Q: The target is a YopX protein domain-containing protein.

Target sequence: MRDILFKAKRLSDGAWVEGYLYRLHDSLNPFIMLRNRHGEAYEVDPSTVCEYTGLTNRNRKKIFEGDIIRWTNWKGEQKEAPVCYDPEWNRFCVWLNGAESMGANKHLSTSGIEIISNIHDGEGGQ

Starting nanobody, numbered sequentially along the chain: QVQLQESGGGLVQAGGSLRLSCAGSGRTFLGYYAAWFRQAPGKEREFVSSITRDGKGTVYRDSVKGRFTIARDNAANAVYLQMNSLKPEDTAVYYCAALEGRRSRPYWGQGTQVTVSS

The two are predicted to dock like this:
Amino acid sequence: MRDILFKAKRLSDGAWVEGYLYRLHDSLNPFIMLRNRHGEAYEVDPSTVCEYTGLTNRNRKKIFEGDIIRWTNWKGEQKEAPVCYDPEWNRFCVWLNGAESMGANKHLSTSGIEIISNIHDGEGGQ
Amino acid sequence: QVQLQESGGGLVQAGGSLRLSCAGSGRTFLGYYAAWFRQAPGKEREFVSSITRDGKGTVYRDSVKGRFTIARDNAANAVYLQMNSLKPEDTAVYYCAALEGRRSRPYWGQGTQVTVSS
């Protein structure tokens, strides 16, 4: 069972923060509480909330929903695609011509995945 | 639910430009993330560019940065891809996609052919 973790852009400066997602009773926006010993928490942009897939690359970078990843397939071809969730199969996948499971398919080696950006990033939104 | 229709493809010489359009129907996709993908013959579909719901954030694959520009027009319920300095390797069927929110499957258009001759 994977940790239930999220990342989102904090409203104060647009920086990504990662941790536990929650809402306060009277708050318009959700918060992310960091996984540190002090439980620091930040108000975040709800439109940028991305769920942890449970997969980590060899550089200890967690792969999240909406991340644009680069990998090399078994034929040696370099691929890029955003991570999405397939509700029909209840699994994270990449946006390709069909769903390719990130967790069950040995041809998509998580150790070789590079995270190059996220769909919520961009020149206007960085 | 939302239906997507691409247009604006065609044959163009290398160095030329094309503007692709993606029109939504059935209901507005104003609140959706939108993206362009492409698929060359015999290859898997690949990400090209995406735009945030409000149009202020954009992401591009490295090979098209500086040449392609994604934009949206919420009043027209449309998303565009301006493609400049086209190269033969840009030849593909281009697909519009939209994502309603977390844990949703993308909606796909039918595709429009772009052919860049040398």

A: All structures and rankings here come from computation, not from measured affinities.

Q: What happens to the nanobody with Lys56→His in CDR2, plus Ala97→Asp and Arg103→Val in CDR3?

A: It ranks lower than the start, with no reliable pose. Originally, Lys56 only grazes the target, Ala97 rests against target Trp95, and Arg103 forms a salt bridge with target Glu51 and hydrogen bonds with Glu65 and Tyr85. Putting a charge against tryptophan or removing the salt bridge could each be costly, but the effects cannot be separated.

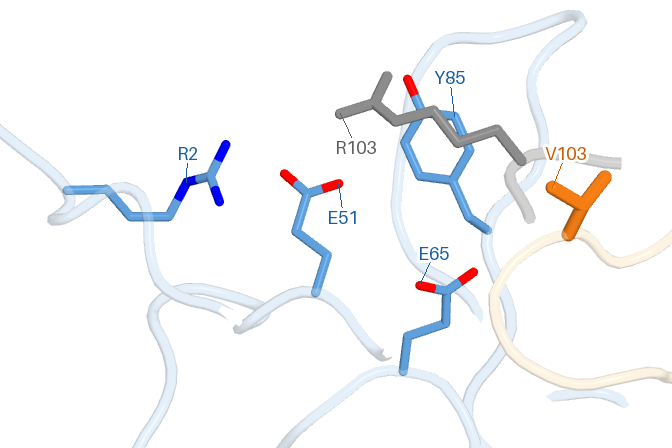
Arg103→Val near target Arg2, Glu51, Glu65 and Tyr85, with the old side chain gray, the new one orange and target residues blue. These views use one predicted model apiece and draw its polar contacts as dashes; the description keeps to bonds found in a majority of the models.

Q: What about Ser50→Arg in CDR2?

A: This is a poorer predicted binder. Ser50 just brushes target Ile119, and with arginine the nanobody cannot be placed confidently. A long, charged side chain may fit badly beside that hydrophobic residue.

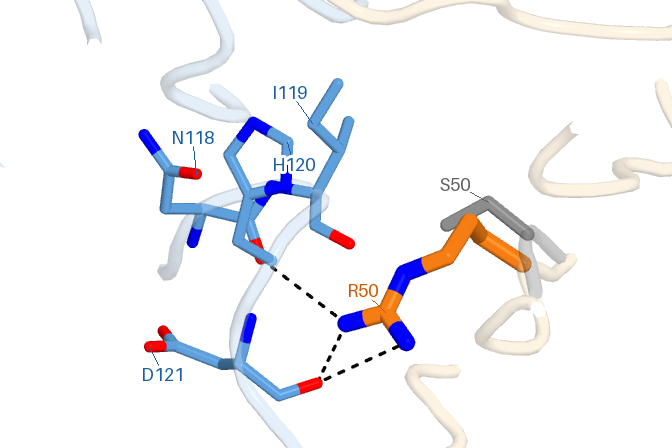
Ser50→Arg with target Asn118, Ile119, His120 and Asp121.

Q: And Ala35→Lys in CDR1, with Thr52→Ile and Lys56→Leu in CDR2?

A: The variant is predicted to bind worse. In the start, Ala35 lightly touches target Trp95, Thr52 lies against target His120, and Lys56 is peripheral. Lysine may crowd the tryptophan, but without a dependable pose no single substitution can be blamed.

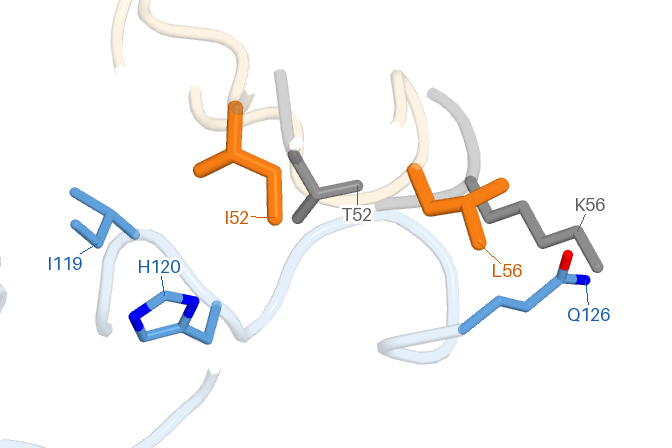
Thr52→Ile and Lys56→Leu with target Ile119, His120 and Gln126.

Q: How does Tyr33→Gln in CDR1 fare alongside Lys56→Phe?

A: It ranks lower, and its placement is uncertain. Tyr33 lies against target Ile119 and His120 and hydrogen-bonds to the histidine. Glutamine offers less nonpolar surface, which may matter, though phenylalanine at 56 could also contribute.

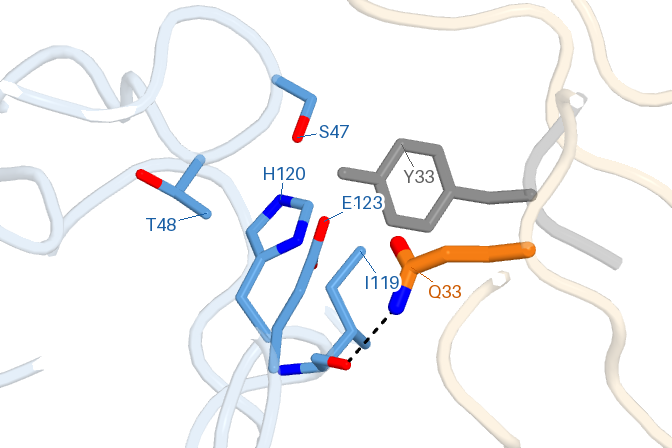
Tyr33→Gln with target Ser47, Thr48, Ile119, His120 and Glu123.

Q: What does Pro106→Ala in CDR3 do?

A: Predicted affinity is lower, and no trustworthy pose emerges. Pro106 sits against target Trp95. Proline pairs well with aromatic rings and stiffens a loop, so alanine plausibly sacrifices both contact and shape.

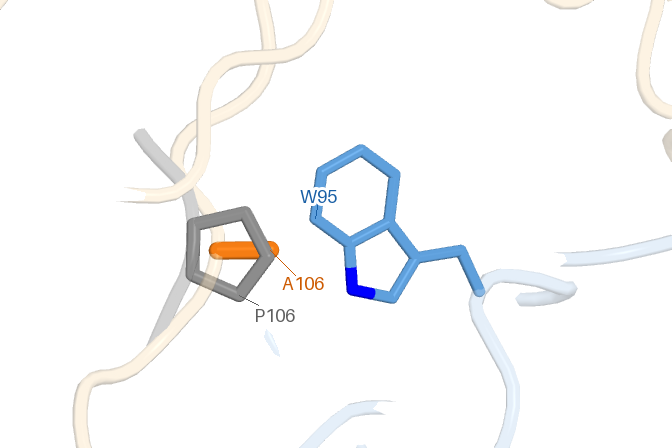
Pro106→Ala beside target Trp95.

Q: And Ser50→Leu?

A: This too ranks below the start, without a reliable pose. Leucine should suit target Ile119 chemically, so size may be the difficulty it shares with arginine. The starting design remains the current lead.

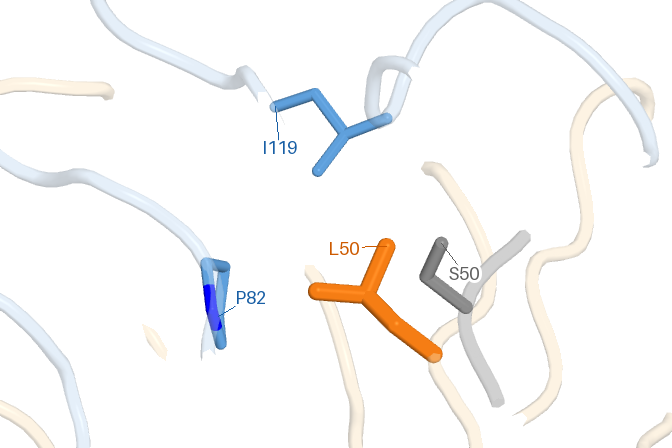
Ser50→Leu with target Pro82 and Ile119.

Q: What comes of Tyr33→Leu together with Arg53→Asn in CDR2?

A: The variant is a far better predicted binder and becomes the current lead. Leu33 gives up tyrosine's contact with target His120, keeps Ile119 and reaches Trp95, linking the hydrophobic residues. Position 53 makes no steady contact before or after.

The pose also shifts. Binder Tyr32 meets target Ile119, binder Thr58 forms a backbone hydrogen bond with target Asp121, and binder Arg103 trades its hydrogen bonds to target Glu65 and Tyr85 for a salt bridge with Glu65. Binder Thr52 leaves target His120. Leucine looks the likelier cause, though this pair does not isolate it.

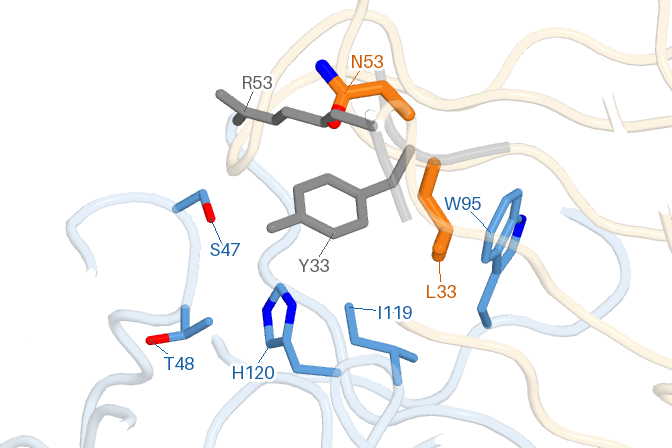
Tyr33→Leu and Arg53→Asn with target Ser47, Thr48, Trp95, Ile119 and His120.

Q: What about Asp54→Ser in CDR2?

A: The modelled interface improves, and this becomes the current lead. Asp54 only skims target Ser47, whereas Ser54 hydrogen-bonds to target Glu123. Binder Thr52 and Lys56 also engage Glu123, and Thr52 regains target His120, although the Thr58 backbone bond is lost. Replacing a negative charge with a hydroxyl probably lets the loop approach the glutamate.

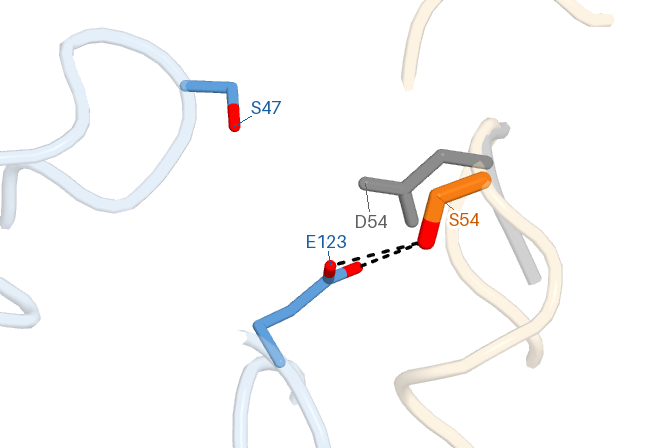
Asp54→Ser with target Ser47 and Glu123.

Q: And Leu33→Phe with Gly57→Asn in CDR2?

A: That pair ranks below the current lead. Phe33 keeps target Ile119 but exchanges Trp95 for Pro82. Asn57 contacts target His120 and Asp121 and hydrogen-bonds to the His120 backbone, where glycine had little contact. The pose moves: binder Arg105 gains contacts, but binder Ala35 and Phe37 leave target Trp95, and Thr52 loses its bond to target Glu123. The gains apparently do not repay those losses.

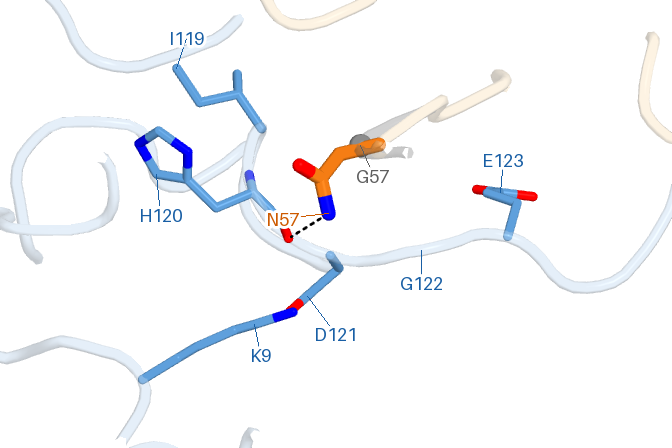
Gly57→Asn with target Lys9 and the stretch from Ile119 to Glu123.

Q: How about Phe29→Ser in CDR1, Asn53→Arg in CDR2 and Arg105→His in CDR3?

A: This variant is predicted to bind better and takes over as the current lead. Positions 29 and 53 have no steady target contact in either form. His105 only brushes target Pro87 and Glu88, giving up arginine's salt bridge with Glu88, and binder Arg102 packs less against target Glu65. The contacts do not explain the gain. Arg53 is now restored, which suggests that Leu33 drove the earlier advance.

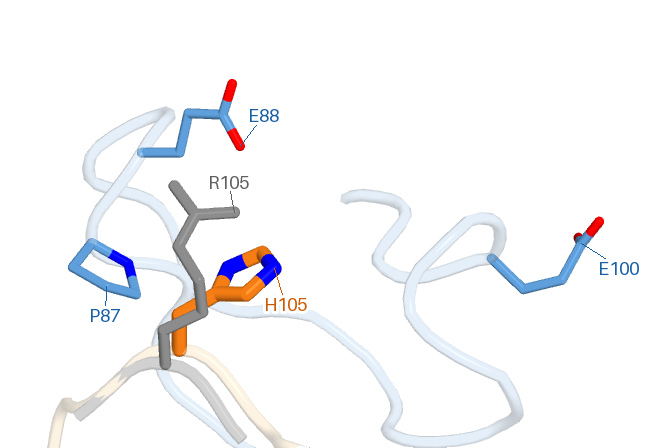
Arg105→His with target Pro87, Glu88 and Glu100.

Q: What does Ser50→Glu do?

A: Predicted affinity is far lower, and the pose becomes unreliable. Glutamate would bring extra bulk and a charge next to target Ile119. Positive, nonpolar and negative replacements have now all ranked lower, consistent with limited room.

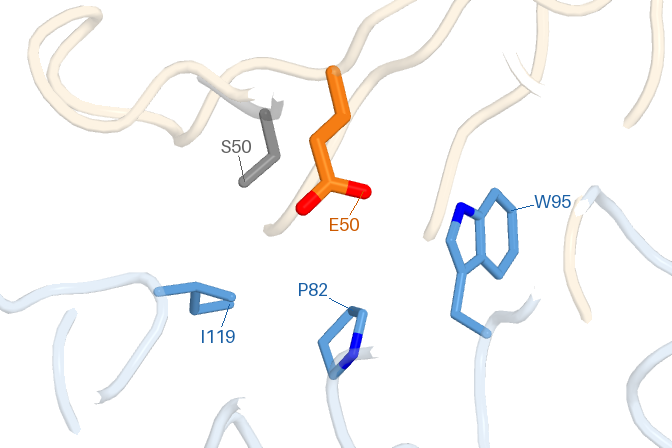
Ser50→Glu with target Pro82, Trp95 and Ile119.

Q: And Arg103→Tyr?

A: The modelled interface deteriorates. In the current lead, Arg103 forms salt bridges with target Glu51 and Glu65 while lying against Tyr85. Tyrosine keeps the Tyr85 contact and hydrogen-bonds to Glu51, but a neutral side chain probably complements this acidic patch less well. Binder Arg102 packs closer to target Glu65, while binder Trp108 loses target Asn97.

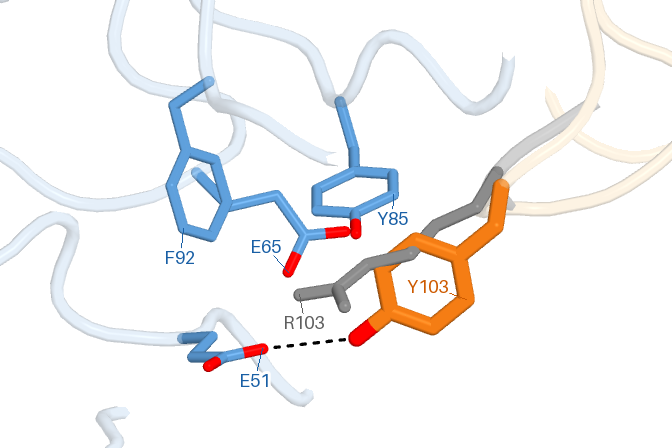
Arg103→Tyr with target Glu51, Glu65, Tyr85 and Phe92.

Q: What happens with Ser50→Trp, Thr58→Lys and Val59→Asn, all in CDR2?

A: The variant ranks far lower. Trp50 reaches target Ile68, Pro82 and Ile119, much more than serine does. The backbone bond to target Asp121, present again at position 58 in the current lead, moves to Glu123. Asn59 keeps target Ile68 but loses valine's contact with Ile119. Meanwhile binder Phe47 leaves target Ile68, and binder Thr52 and Ser54 lose their bonds to target Glu123. The large ring may displace its neighbours, though it is not tested alone.

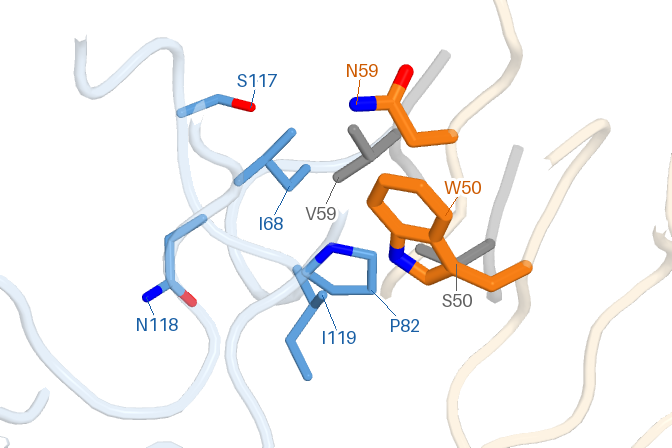
Val59→Asn and Ser50→Trp with target Ile68, Pro82, Ser117, Asn118 and Ile119.

Q: What about Leu99→Ala and Arg103→Lys in CDR3?

A: Together they give a poorer predicted binder. Ala99 still touches target Trp95, with less surface than leucine offers. Lys103 retains target Glu51 and Tyr85 but loses the salt bridge to Glu65. Lysine may not span the glutamates as arginine's broad tip does, although either substitution could account for the drop.

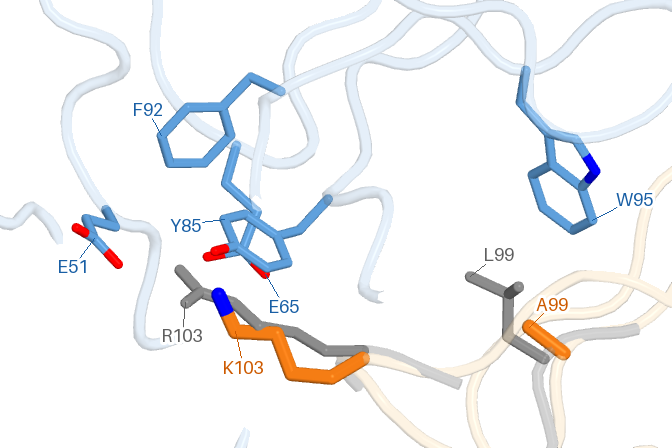
Arg103→Lys and Leu99→Ala with target Glu51, Glu65, Tyr85, Phe92 and Trp95.

Q: And Arg103→Thr?

A: It is predicted to bind far worse. Threonine still touches target Tyr85, but the salt bridges to Glu51 and Glu65 disappear, as does the contact between binder Trp108 and target Asn97. Tyrosine and lysine at least reach Glu51, which may explain the smaller losses in those variants.

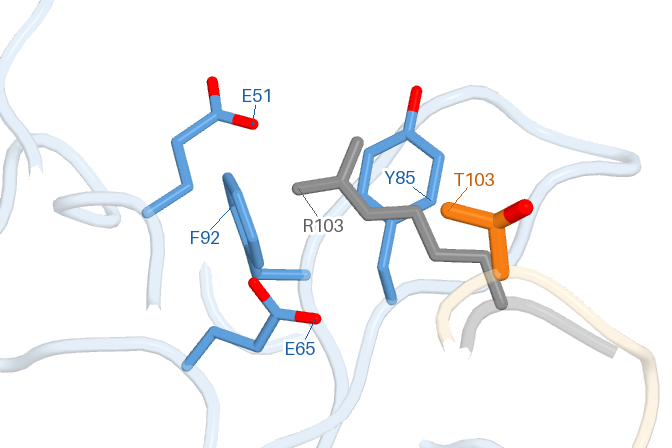
Arg103→Thr with target Glu51, Glu65, Tyr85 and Phe92.

Q: How do Tyr32→Leu in CDR1, Leu99→Asn and Pro106→Met fare together?

A: The modelled interface deteriorates sharply. In the current lead, Tyr32 covers target Ile119 and His120 and hydrogen-bonds to the histidine, while Leu32 merely grazes target Ser47. Polar Asn99 loses leucine's contact with target Trp95, though Met106 keeps proline's. Binder Phe37 also leaves target Leu96. Weakening separate parts of the interface at once probably explains the size of the fall.

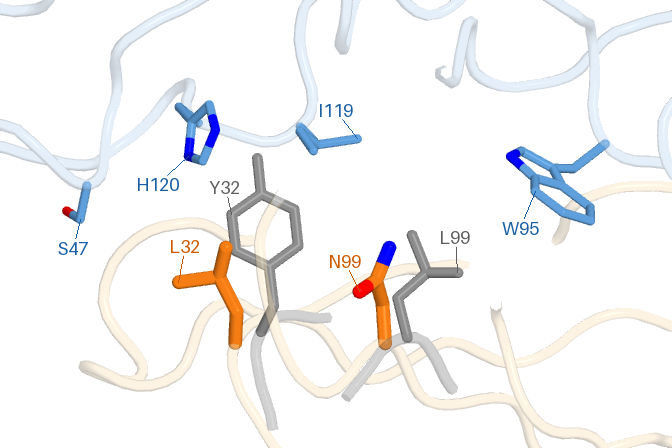
Tyr32→Leu and Leu99→Asn with target Ser47, Trp95, Ile119 and His120.

Q: What of Leu33→Arg, Ser50→Lys and Thr58→Ser?

A: Predicted affinity is much lower, with no credible pose. Leu33 lies against target Trp95 and Ile119, and Ser50 is near Ile119, so long, charged side chains would enter a hydrophobic region. Serine could in principle keep Thr58's backbone bond to target Asp121, but the individual effects are unresolved.

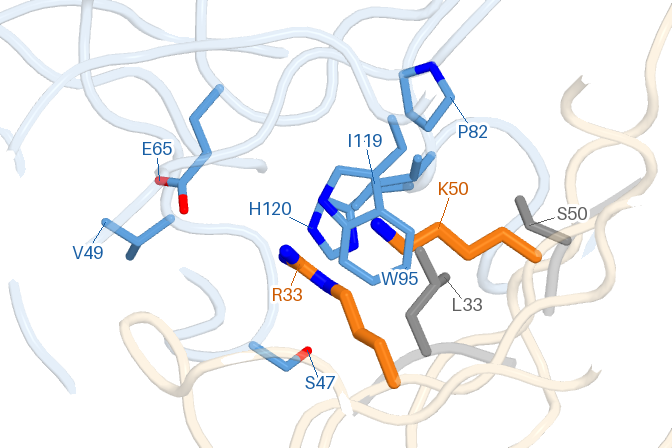
Leu33→Arg and Ser50→Lys with target Ser47, Val49, Glu65, Pro82, Trp95, Ile119 and His120.

Q: And Tyr32→Gln, Thr52→Arg and Val59→His?

A: This variant ranks far below the current lead and cannot be positioned reliably. It replaces Tyr32 against target Ile119 and His120, Thr52 against target His120 and Glu123, and Val59 against target Ile68 and Ile119. Each new side chain differs in shape and polarity, so any of them could disturb the fit.

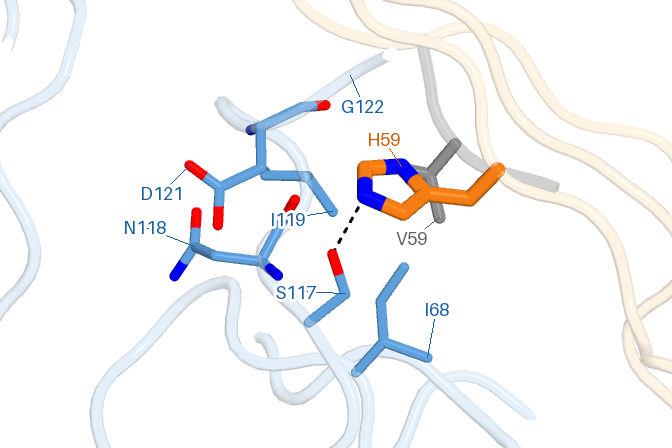
Val59→His with target Ile68, Ser117, Asn118, Ile119, Asp121 and Gly122.

Q: Which design ranks highest overall?

A: The current lead, carrying Phe29→Ser, Tyr33→Leu, Asp54→Ser and Arg105→His. It is predicted to bind far better than the start, with a confidently modelled interface.

Its sequence is: QVQLQESGGGLVQAGGSLRLSCAGSGRTSLGYLAAWFRQAPGKEREFVSSITRSGKGTVYRDSVKGRFTIARDNAANAVYLQMNSLKPEDTAVYYCAALEGRRSHPYWGQGTQVTVSS

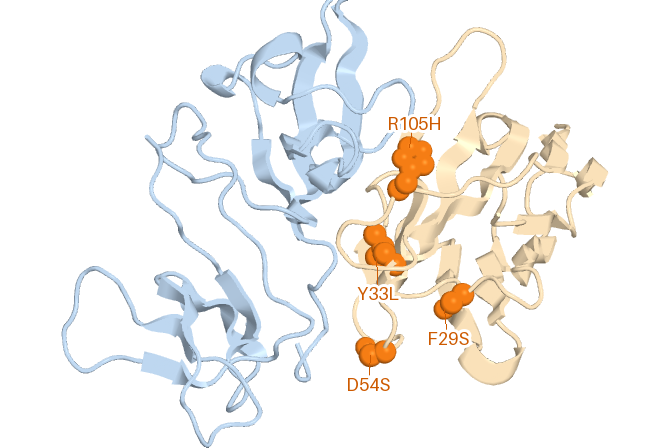
The final complex, with the target pale blue, the binder pale orange and side chains that differ from the start as orange spheres.

Q: What does this target want from a binder?

A: The predictions favor nonpolar cover for target Trp95, supplied by binder Leu33, Ala35, Phe37, Ala97, Leu99, Pro106 and Trp108. Leucine at 33 also reaches target Ile119. Binder Phe47 and Val59 extend the hydrophobic surface over target Ile68, and Tyr32 offers both a ring and a hydrogen bond to target His120.

Around that core, they favor arginine at binder position 103 to span target Glu51 and Glu65, and small hydroxyl side chains at 52 and 54 facing target Glu123. The framework adds salt bridges from binder Glu44 to target Lys79 and binder Asp62 to target Arg70, though these positions are never varied.

The clearest things to avoid, according to the predictions, are enlarging binder Ser50, replacing Arg103, trimming Pro106 to alanine and keeping aspartate at 54. Charged or polar side chains against target Trp95 and Ile119 also look unfavorable, though much of that evidence comes from combined substitutions.